The binder covered a mostly looped surface of a cyanobacterial M23B metalloendopeptidase. One part of that surface carried a cluster of arginines, and another presented aromatic side chains among glycine-rich loops.

Target sequence: MKIIIQQNTVLKQKPVQAHELTSADKISIYSGNQYEITDYKAAGYGHLEIKFRPPHPGQRETWYIFAPHVQIIDDKIGSINQPVNINTPADINSPASSPKPASTVSSSWKWPMRGTSMGPRTEFGYARGRLHAGVDIGGYTPDECYAASNGVVEYVKNNTSGADGRSIHIRRPDGWEHRYLHLRSIRVKVNDNVSQGQLIGIRGGSGFGYEGREIDGGGYSIHLHFEIRRPDGTPVDPRLFLPNDGSVPIVG

Starting binder sequence: LTPREERQVAEAEETGVALIRKLIRAGKMTSSVDDVWEFLDNRFPGLTQRAFTELLRRVMARLQ

Here is the predicted structure of the unmutated complex.
């Protein structure tokens, strides 16, 4: 079963207005994206309680979302055009505070670059008419790329050929994969063990035989293309798995 | 397109066609929509979606 985001909205740890939550308790998510879920129910205050299929957004299984912003597709009962069982809150009080989850899953993600910045057409998804299988990190920021998670390097292409240019694929012990494309230089080899936060390469614009516009006048504008993939190779929206910083800037 | 978008697309079209033709002649790229789309998308990231769609249309028309 899946949830379709129909307009830009917020995953929340409580079914309240987003401004009432600290940045640690909310994640921005964007129109056109779809996510697999295991369960949903009405949570009051116009919200749904959603349980996500692993890996969990922000390392938490359960989130609340404003129901008018989404559509749920349940394969057993077909397409649902309206949020299921949304009641206008009869109770105007916020739900009682629950203890925060006491444990974190050992599988974590970090942003692969410092000073994250994102502009138009940098998001994961199908909104561009074709799949963008990751996120693009461009703009003014240091070019050092760090491993977003631990793992073993399974693939290195240390040349500018093809659409991907210089690239690294890393496999986690749980079978999840992370990919780094368009690099200027690579600091790892196939079969290397990498730790989360380890320097693995330098951002470039490599592709189709060039190093990048800002480097040799050809190729791409400088950015990192970063992917997270399920063990079966299915790409996912990295911003749902990366640390919650309260917002991801989008410039149009 | 807005006048600003039109200027961005016109500049990107000329640069894109010139670079793509060089890549095709060198055997490093094909004229397929997949290759052209990938190059333009990564080369000109600051375009709006409608400006990018128009850029792609213009460039594909010139690569026949």
């Amino acid at each position: 079963m899946k949830i379709i985001i129909q307009q830009n909205t917020v995953l929340k740890q409580k079914p309240v207005q987003a401004h009432e939550l600290t940045s640690a308790d909310k994640i921005s998510i964007y129109s056109g994206n779809q996510y697999e879920i295991t369960d949903y129910k009405a949570a009051g205050y116009g919200h749904l309680e959603i349980k996500f299929r692993p890996p969990h957004p922000g390392q938490r299984e359960t989130w609340y979302i404003f129901a008018p912003h989404v559509q749920i597709i349940d394969d057993k009962i077909g397409s649902i055009n309206q949020p299921v069982n949304i009641n206008t809150p009869a109770d105007i009080n916020s739900p009682a505070s629950s203890p925060k989850p006491a444990s974190t899953v050992s599988s974590s993600w970090k942003w692969p670059m410092r000073g994250t910045s994102m502009g138009p057409r940098t998001e994961f998804g199908y909104a561009r008419g074709r799949l963008h299988a990751g996120v693009d990190i461009g703009g003014y920021t240091p070019d050092e790329c760090y491993a977003a998670s631990n793992g073993v390097v399974e693939y290195v292409k240390n040349n500018t050929s093809g659409a991907d240019g210089r690239s690294i694929h890393i496999r986690r012990p749980d079978g999840w994969e992370h990919r780094y494309l368009h690099l200027r230089s690579i600091r790892v080899k196939v079969n290397d063990n990498v730790s989360q936060g380890q320097l693995i390469g330098i951002r470039g614009g490599s592709g189709f035989g060039y190093e990048g516009r800002e480097i040799d006048g050809g190729g791409y504008s400088i950015h990192l293309h970063f992917e997270i993939r399920r063990p079966d190779g299915t790409p996912v929206d990295p911003r749902l798995f990366l640390p919650n910083d309260g917002s991801v800037p989008i410039v149009g | 397109l807005t006048p600003r978008e039109e200027r961005q697309v016109a500049e990107a079209e000329e640069t894109g066609v010139a670079l793509i033709r060089k890549l095709i002649r060198a055997g490093k790229m094909t004229s397929s929509v997949d290759d052209v789309w990938e190059f333009l998308d990564n080369r000109f990231p600051g375009l709006t979606q409608r400006a990018f769609t128009e850029l792609l249309r213009r460039v594909m028309a010139r690569l026949q």

Every structure and binding outcome described here came from computation, not from experiment.

The 64-residue minibinder made most of its contacts through helix 2. Its Asp34, Trp37 and Asp41 faced the target's cluster of Arg121, Arg128 and Arg130, while its Phe39, Asn42 and Arg43 lay along the target stretch from Phe208 to His223. This design served as the first lead, and each round mutated whichever binder was then the current lead.

Round 1 tested Asp41Gln, which the model rated far less likely to bind. In helix 2 of the lead, Asp41 formed salt bridges with target Arg121 and Arg128. Glutamine kept a polar group but removed the charge, a plausible reason why the variant could not be placed reliably.

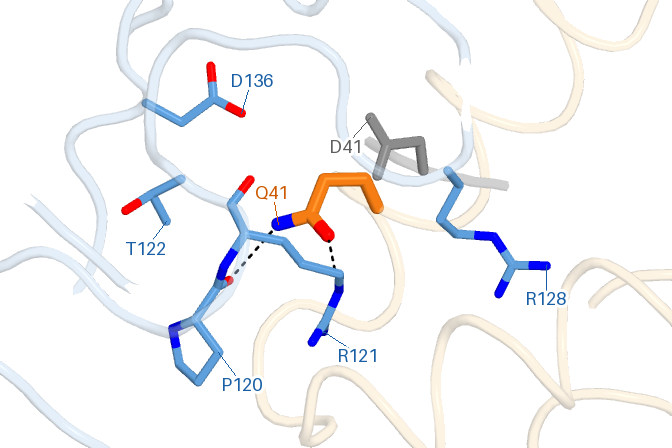
Asp41Gln, with the old side chain in gray, the new one in orange, and target residues including Arg121, Arg128 and Asp136 in blue. Here and below, any dashes link polar atoms that lie close in one sampled model; only those that persist from model to model count as bonds in the text.

Round 2 combined Asp34Val+Leu47Met+Gln49Leu, and predicted binding became far less likely. In the lead, Asp34 paired with target Arg130, the loop backbone at Leu47 hydrogen-bonded to target Arg121, and Gln49 in helix 3 rested against target Arg128. No dependable pose emerged. Hydrophobic replacements may have suited the arginines poorly, though the individual effects could not be separated.

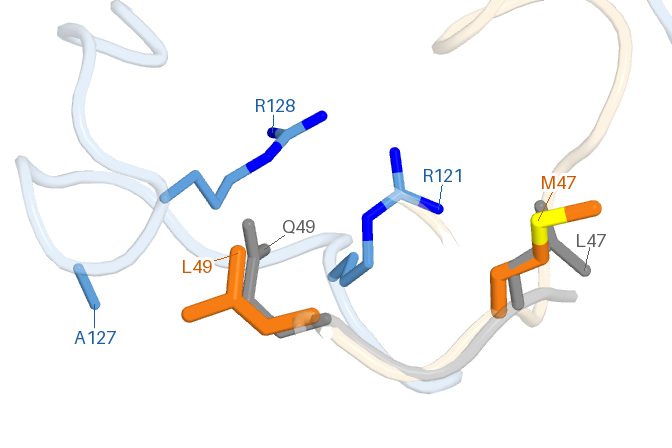
Gln49Leu and Leu47Met, laid onto the earlier pose, beside target Arg121, Ala127 and Arg128.

In round 3, Leu19Val left the binder less likely to bind, by the model. Leu19 in helix 1 had just grazed target Gly217. The shorter valine held no steady contact, and binder Arg43 lost its hydrogen bond to that glycine's backbone, suggesting that a peripheral residue helped support a neighboring interaction.

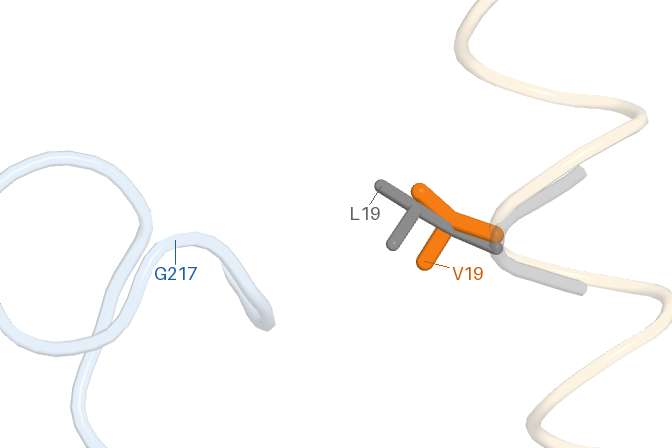
Leu19Val near target Gly217.

Round 4 tried Asp41Met, and the model judged binding less likely. Methionine still lay against target Arg121 and Arg128 but could form neither salt bridge. Binder Phe52 gained contact with target Arg128, while binder Phe39 lost target Gly219. Nonpolar contact with the arginines apparently did not make up for charge pairing.

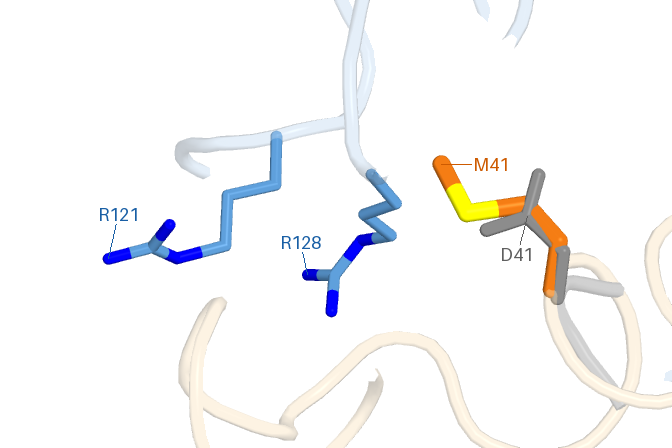
Asp41Met with target Arg121 and Arg128.

Asp41Ile, in round 5, was predicted to be far less likely to bind. It too removed the carboxylate that paired with target Arg121 and Arg128, and its placement was uncertain. Branched isoleucine may have fitted this helical site less easily than flexible methionine.

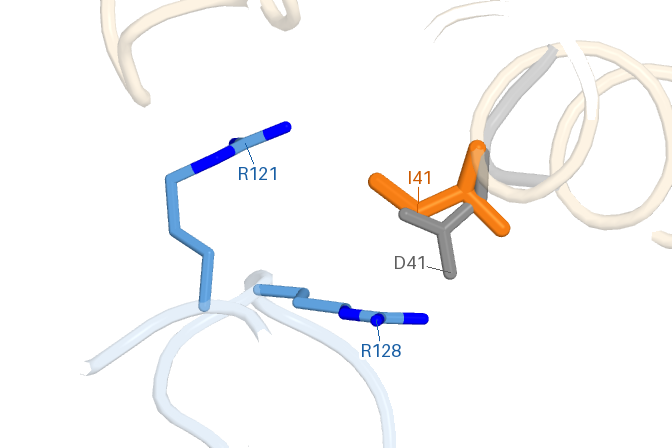
Asp41Ile beside target Arg121 and Arg128.

Round 6 introduced Leu19Gln+Asn42Leu+Pro45Asp, giving a design the model found less likely to bind. Asn42 had hydrogen-bonded to target His223 and, backbone to backbone, to Ser221. Leucine instead lay against target Phe208, Gly219 and Tyr220 in a shifted pose. Binder positions 19 and 45, formerly near target Gly217 and Ser221, held no steady contacts. New hydrogen bonds from binder Lys28 and Asp35 to the target backbone at Gly162 and Ala163 apparently failed to compensate.

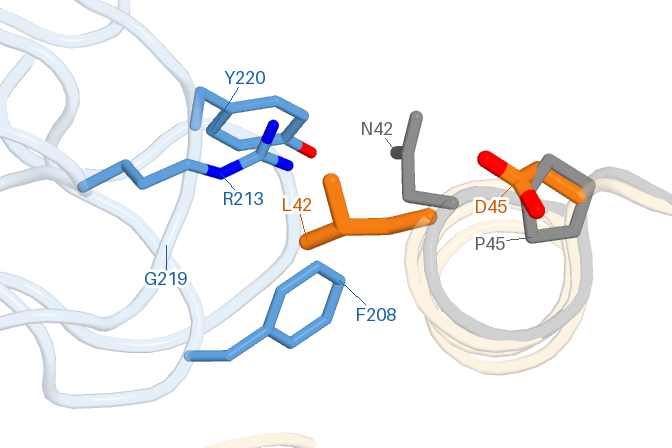
Asn42Leu and Pro45Asp, with the old binder laid onto the new pose, near target Phe208, Arg213, Gly219 and Tyr220.

With Asp41Glu+Gln49Asn+Phe52Asp in round 7, modelled binding became far less likely. All three original residues had contacted target Arg121, Arg128 or both, and the variant had no trustworthy pose. Keeping an acid at 41 and adding one at 52 was not enough, perhaps because side-chain reach and the Phe52 ring against target Arg121 also mattered.

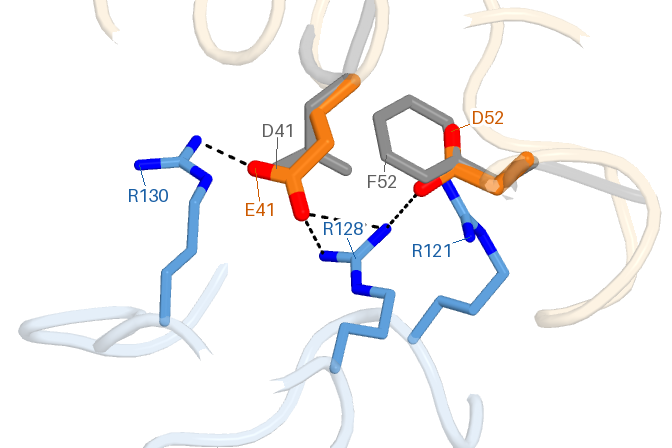
Asp41Glu and Phe52Asp with target Arg121, Arg128 and Arg130.

Round 8 made Phe39Met+Asp41Ser+Arg43Asp, which was far less likely to bind, by the model. These helix 2 mutations removed the ring lying against target Phe208 and Tyr220, the acid bridging target Arg121 and Arg128, and the arginine that hydrogen-bonded to the target backbone from Gly217 to Gly219. Any of those losses could have left the complex unresolved.

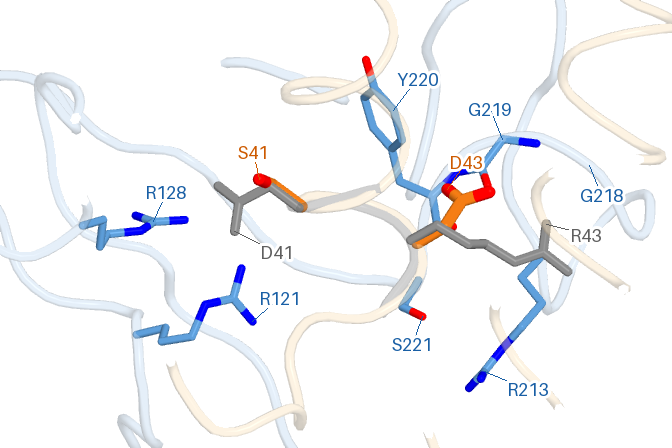
Arg43Asp and Asp41Ser, laid onto the earlier pose, near target Arg121, Arg128, Arg213 and Gly218 to Ser221.

Round 9 brought Asn42Gln+Gly46Val+Phe52Asp, and the model again put binding as far less likely. No reliable arrangement was found. The longer amide at 42 might have missed target His223, and position 52 gave up its ring against target Arg121. Binder Gly46 had no steady target contact, but valine could have strained its loop.

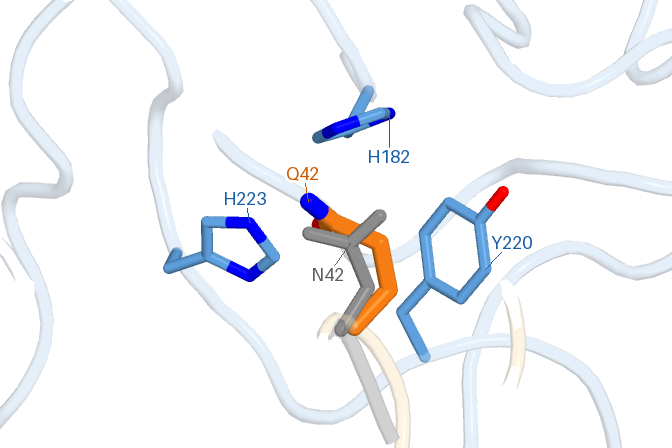
Asn42Gln, laid onto the earlier pose, with target His182, Tyr220 and His223.

For round 10, Leu23Val+Asn42His+Phe44Gln yielded a binder computed to be far less likely to bind. In the lead, Leu23 met target Phe208 and Tyr210, Asn42 bonded to target His223, and the Phe44 backbone bonded to target Arg121. The variant's position was too uncertain to show which mutation mattered.

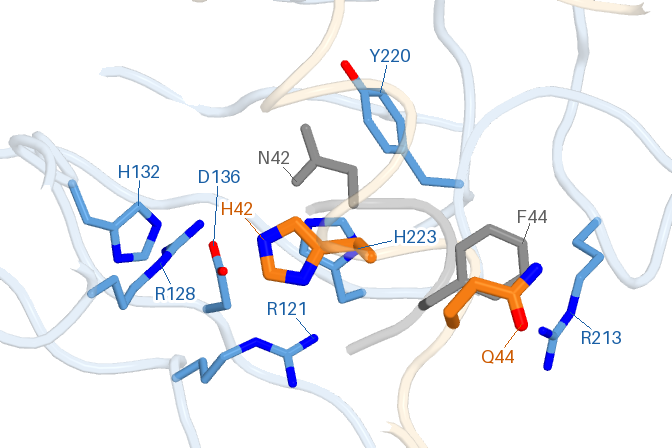
Asn42His and Phe44Gln amid target residues including Arg121, Tyr220 and His223.

Round 11 tested Lys28Arg, which the model found about as likely to bind as the current lead. This loop lysine had only brushed target Phe208 and Gly209. Arginine settled against Gly209 and hydrogen-bonded to its backbone, but the added bond brought no evident benefit, and the mutation was not kept.

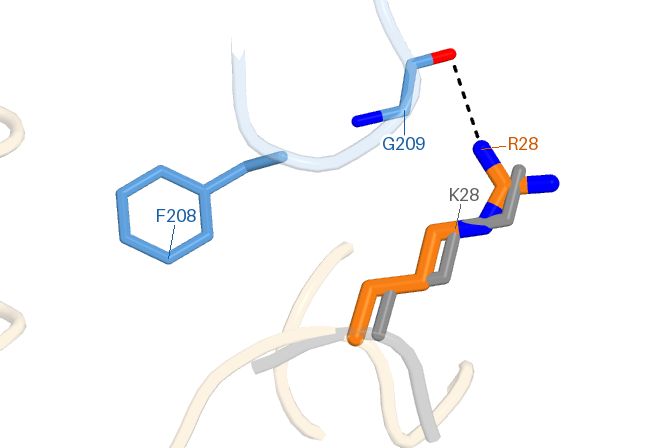
Lys28Arg beside target Phe208 and Gly209.

In round 12, Asp35Leu made predicted binding far less likely. Asp35 in helix 2 had rested against target Phe208. Leucine would ordinarily suit an aromatic neighbor, yet the variant could not be positioned with confidence. The original contact did not explain this result.

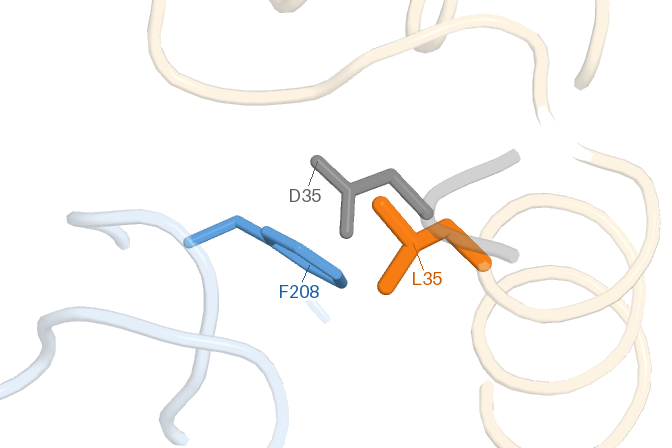
Asp35Leu next to target Phe208.

Round 13 tested Pro45Ile, which the model rated more likely to bind, and this became the current lead. Both residues contacted target Ser221 from the loop after helix 2. Isoleucine may have offered more nonpolar surface or freed the backbone from proline's constraint, but the unchanged contact did not settle the reason.

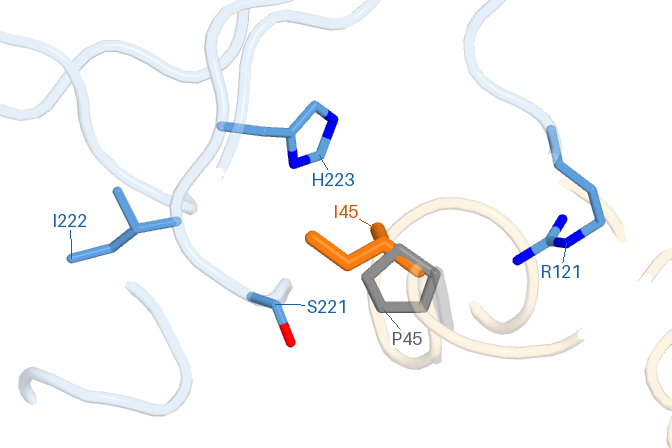
Pro45Ile with target Arg121, Ser221, Ile222 and His223.

Round 14 added Lys22Asn+Met29Gln+Asn42Leu to the Ile45 lead, and binding became far less likely in the model. Lys22 had lightly touched target Tyr210, Met29 had leaned on target Phe208, and Asn42 had bonded to target His223. No convincing pose remained. Every replacement of Asn42 had now accompanied a setback, though always alongside other mutations.

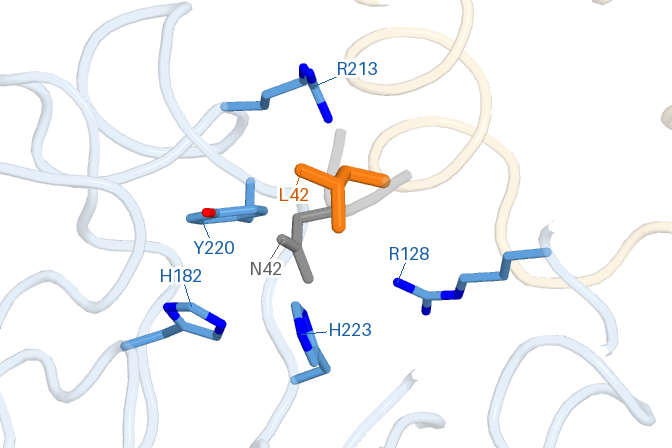
Asn42Leu among target residues including His182, Tyr220 and His223.

Arg43Glu, in round 15, was far less likely to bind, by the model. Binder Arg43 sat close to the like-charged target Arg213, so an acid might have seemed a better match. However, it also contacted target Tyr220 and hydrogen-bonded to the backbone of target Gly217, Gly218 and Gly219. Glutamate could not donate those bonds, which probably outweighed any relief of repulsion and left no well-defined pose.

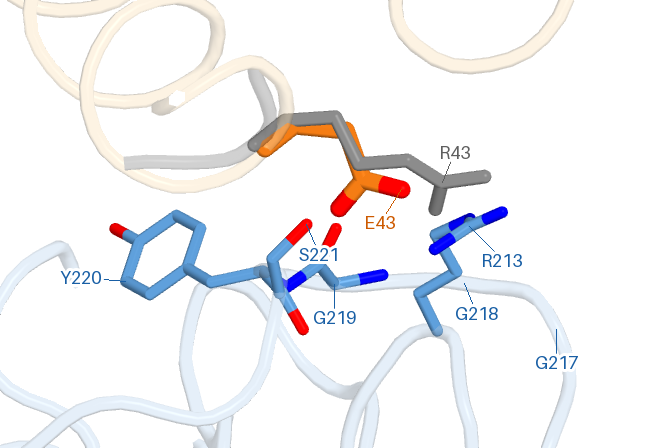
Arg43Glu, laid onto the earlier pose, beside target Arg213 and Gly217 to Ser221.

Round 16 combined Asp34Gln+Glu38Gly+Phe52Trp, and the model judged the result far less likely to bind. The mutations removed the charge paired with target Arg130, deleted the side chain touching target Ala163, and enlarged the ring beside target Arg121. Glycine could also have weakened helix 2, but without a reliable complex the causes stayed unresolved.

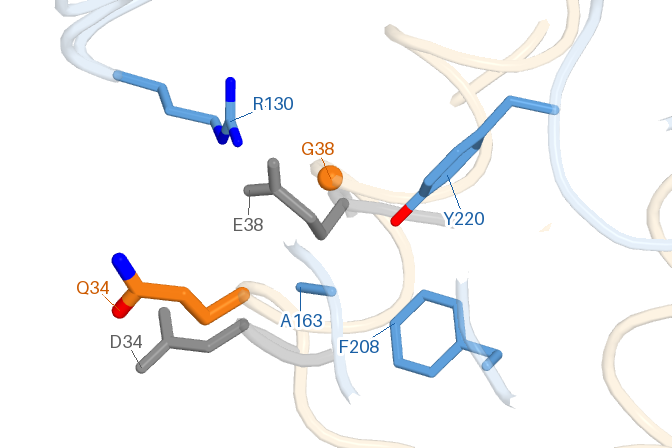
Glu38Gly and Asp34Gln with target Arg130, Ala163, Phe208 and Tyr220.

Round 17 introduced Leu23Ala+Trp37Phe+Ile45Leu, which was far more likely to bind, by the model, and became the current lead. Leu45 traded contact with target Ser221 for His223, and its backbone hydrogen-bonded to target Arg121. Phe37 preserved tryptophan's contacts with target Arg128 and Arg130. Ala23 only skimmed target Phe208 and Tyr210, where leucine had rested, while binder Leu19 gained contact with target Tyr210 and Gly218 and a backbone hydrogen bond to Tyr210. The smaller residue at 23 may have let helix 1 settle closer, although no single mutation could be credited.

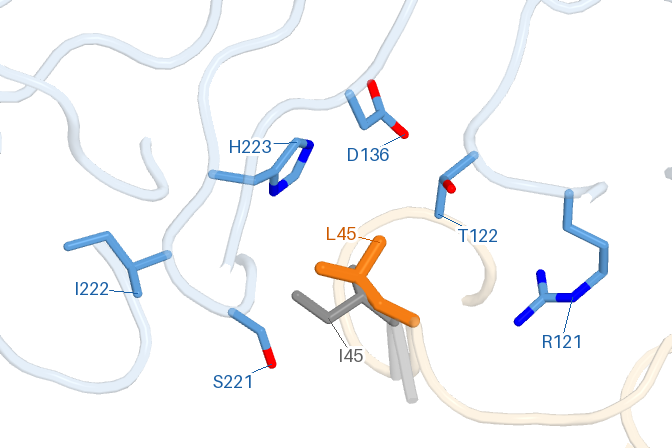
Ile45Leu among target residues including Arg121, Ser221 and His223.

Round 18 applied Ala23Gly+Phe37Asp+Leu45Asp, and predicted binding became far less likely. Gly23 only grazed target Tyr210. Asp37 formed a salt bridge with target Arg130, as did binder Glu38 and Asp41, but Asp34 lost its own. Asp45 made only glancing contact with target Arg213 and Ser221, and the backbone bonds from binder positions 44, 45 and 47 to target Arg121 disappeared. Extra charge pairs apparently could not replace the aromatic contact and a well-seated loop.

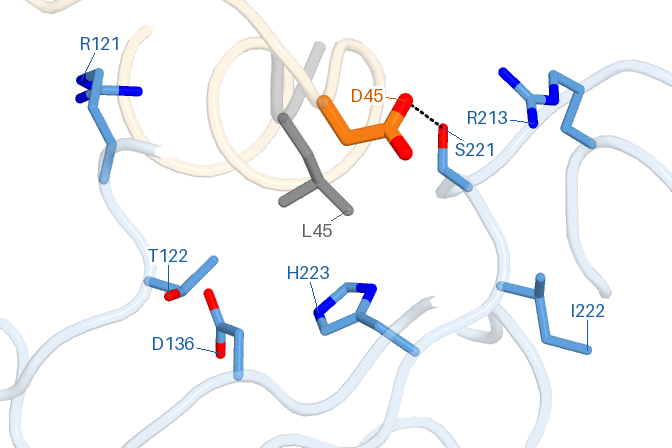
Leu45Asp near target residues including Arg121, Arg213, Ser221 and His223.

The best design was therefore the round 17 lead, which carried Leu23Ala+Trp37Phe+Pro45Leu relative to the start. By the model, it was far more likely to bind than the starting binder, and its interface was predicted with confidence.

Final binder sequence: LTPREERQVAEAEETGVALIRKAIRAGKMTSSVDDVFEFLDNRFLGLTQRAFTELLRRVMARLQ

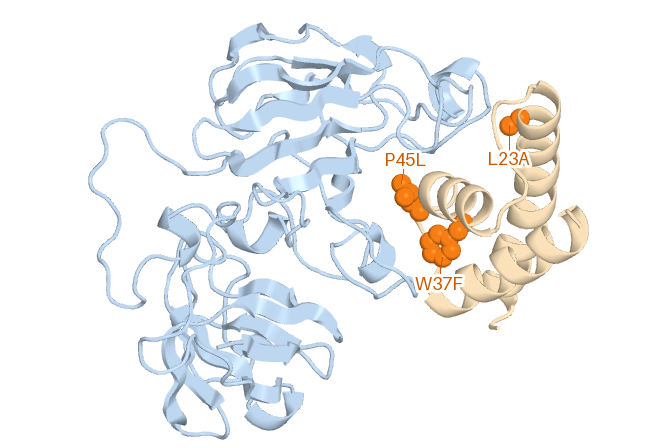
The whole final complex, with the target in pale blue, the binder in pale orange, and side chains that differ from the start as orange spheres.

Against this target, the predictions favored a helix 2 with aspartate at 41 to bridge target Arg121 and Arg128, arginine at 43 to bond to the target's glycine loop, and aspartate at 35 beside target Phe208. Single mutations supported each of these, as well as leucine over valine at 19. Combined mutations pointed less directly to keeping binder Asn42 against target His223, Asp34 against target Arg130, and aromatic rings at 37 and 52 against the arginine cluster.

The predicted gains came with an aliphatic side chain at loop position 45, best as leucine together with alanine at 23 and phenylalanine at 37, and with the loop backbone bonded to target Arg121. The predictions argued against neutralizing position 41, reversing the charge at 43, or trading nonpolar contacts for acids simply because the target surface was rich in arginine.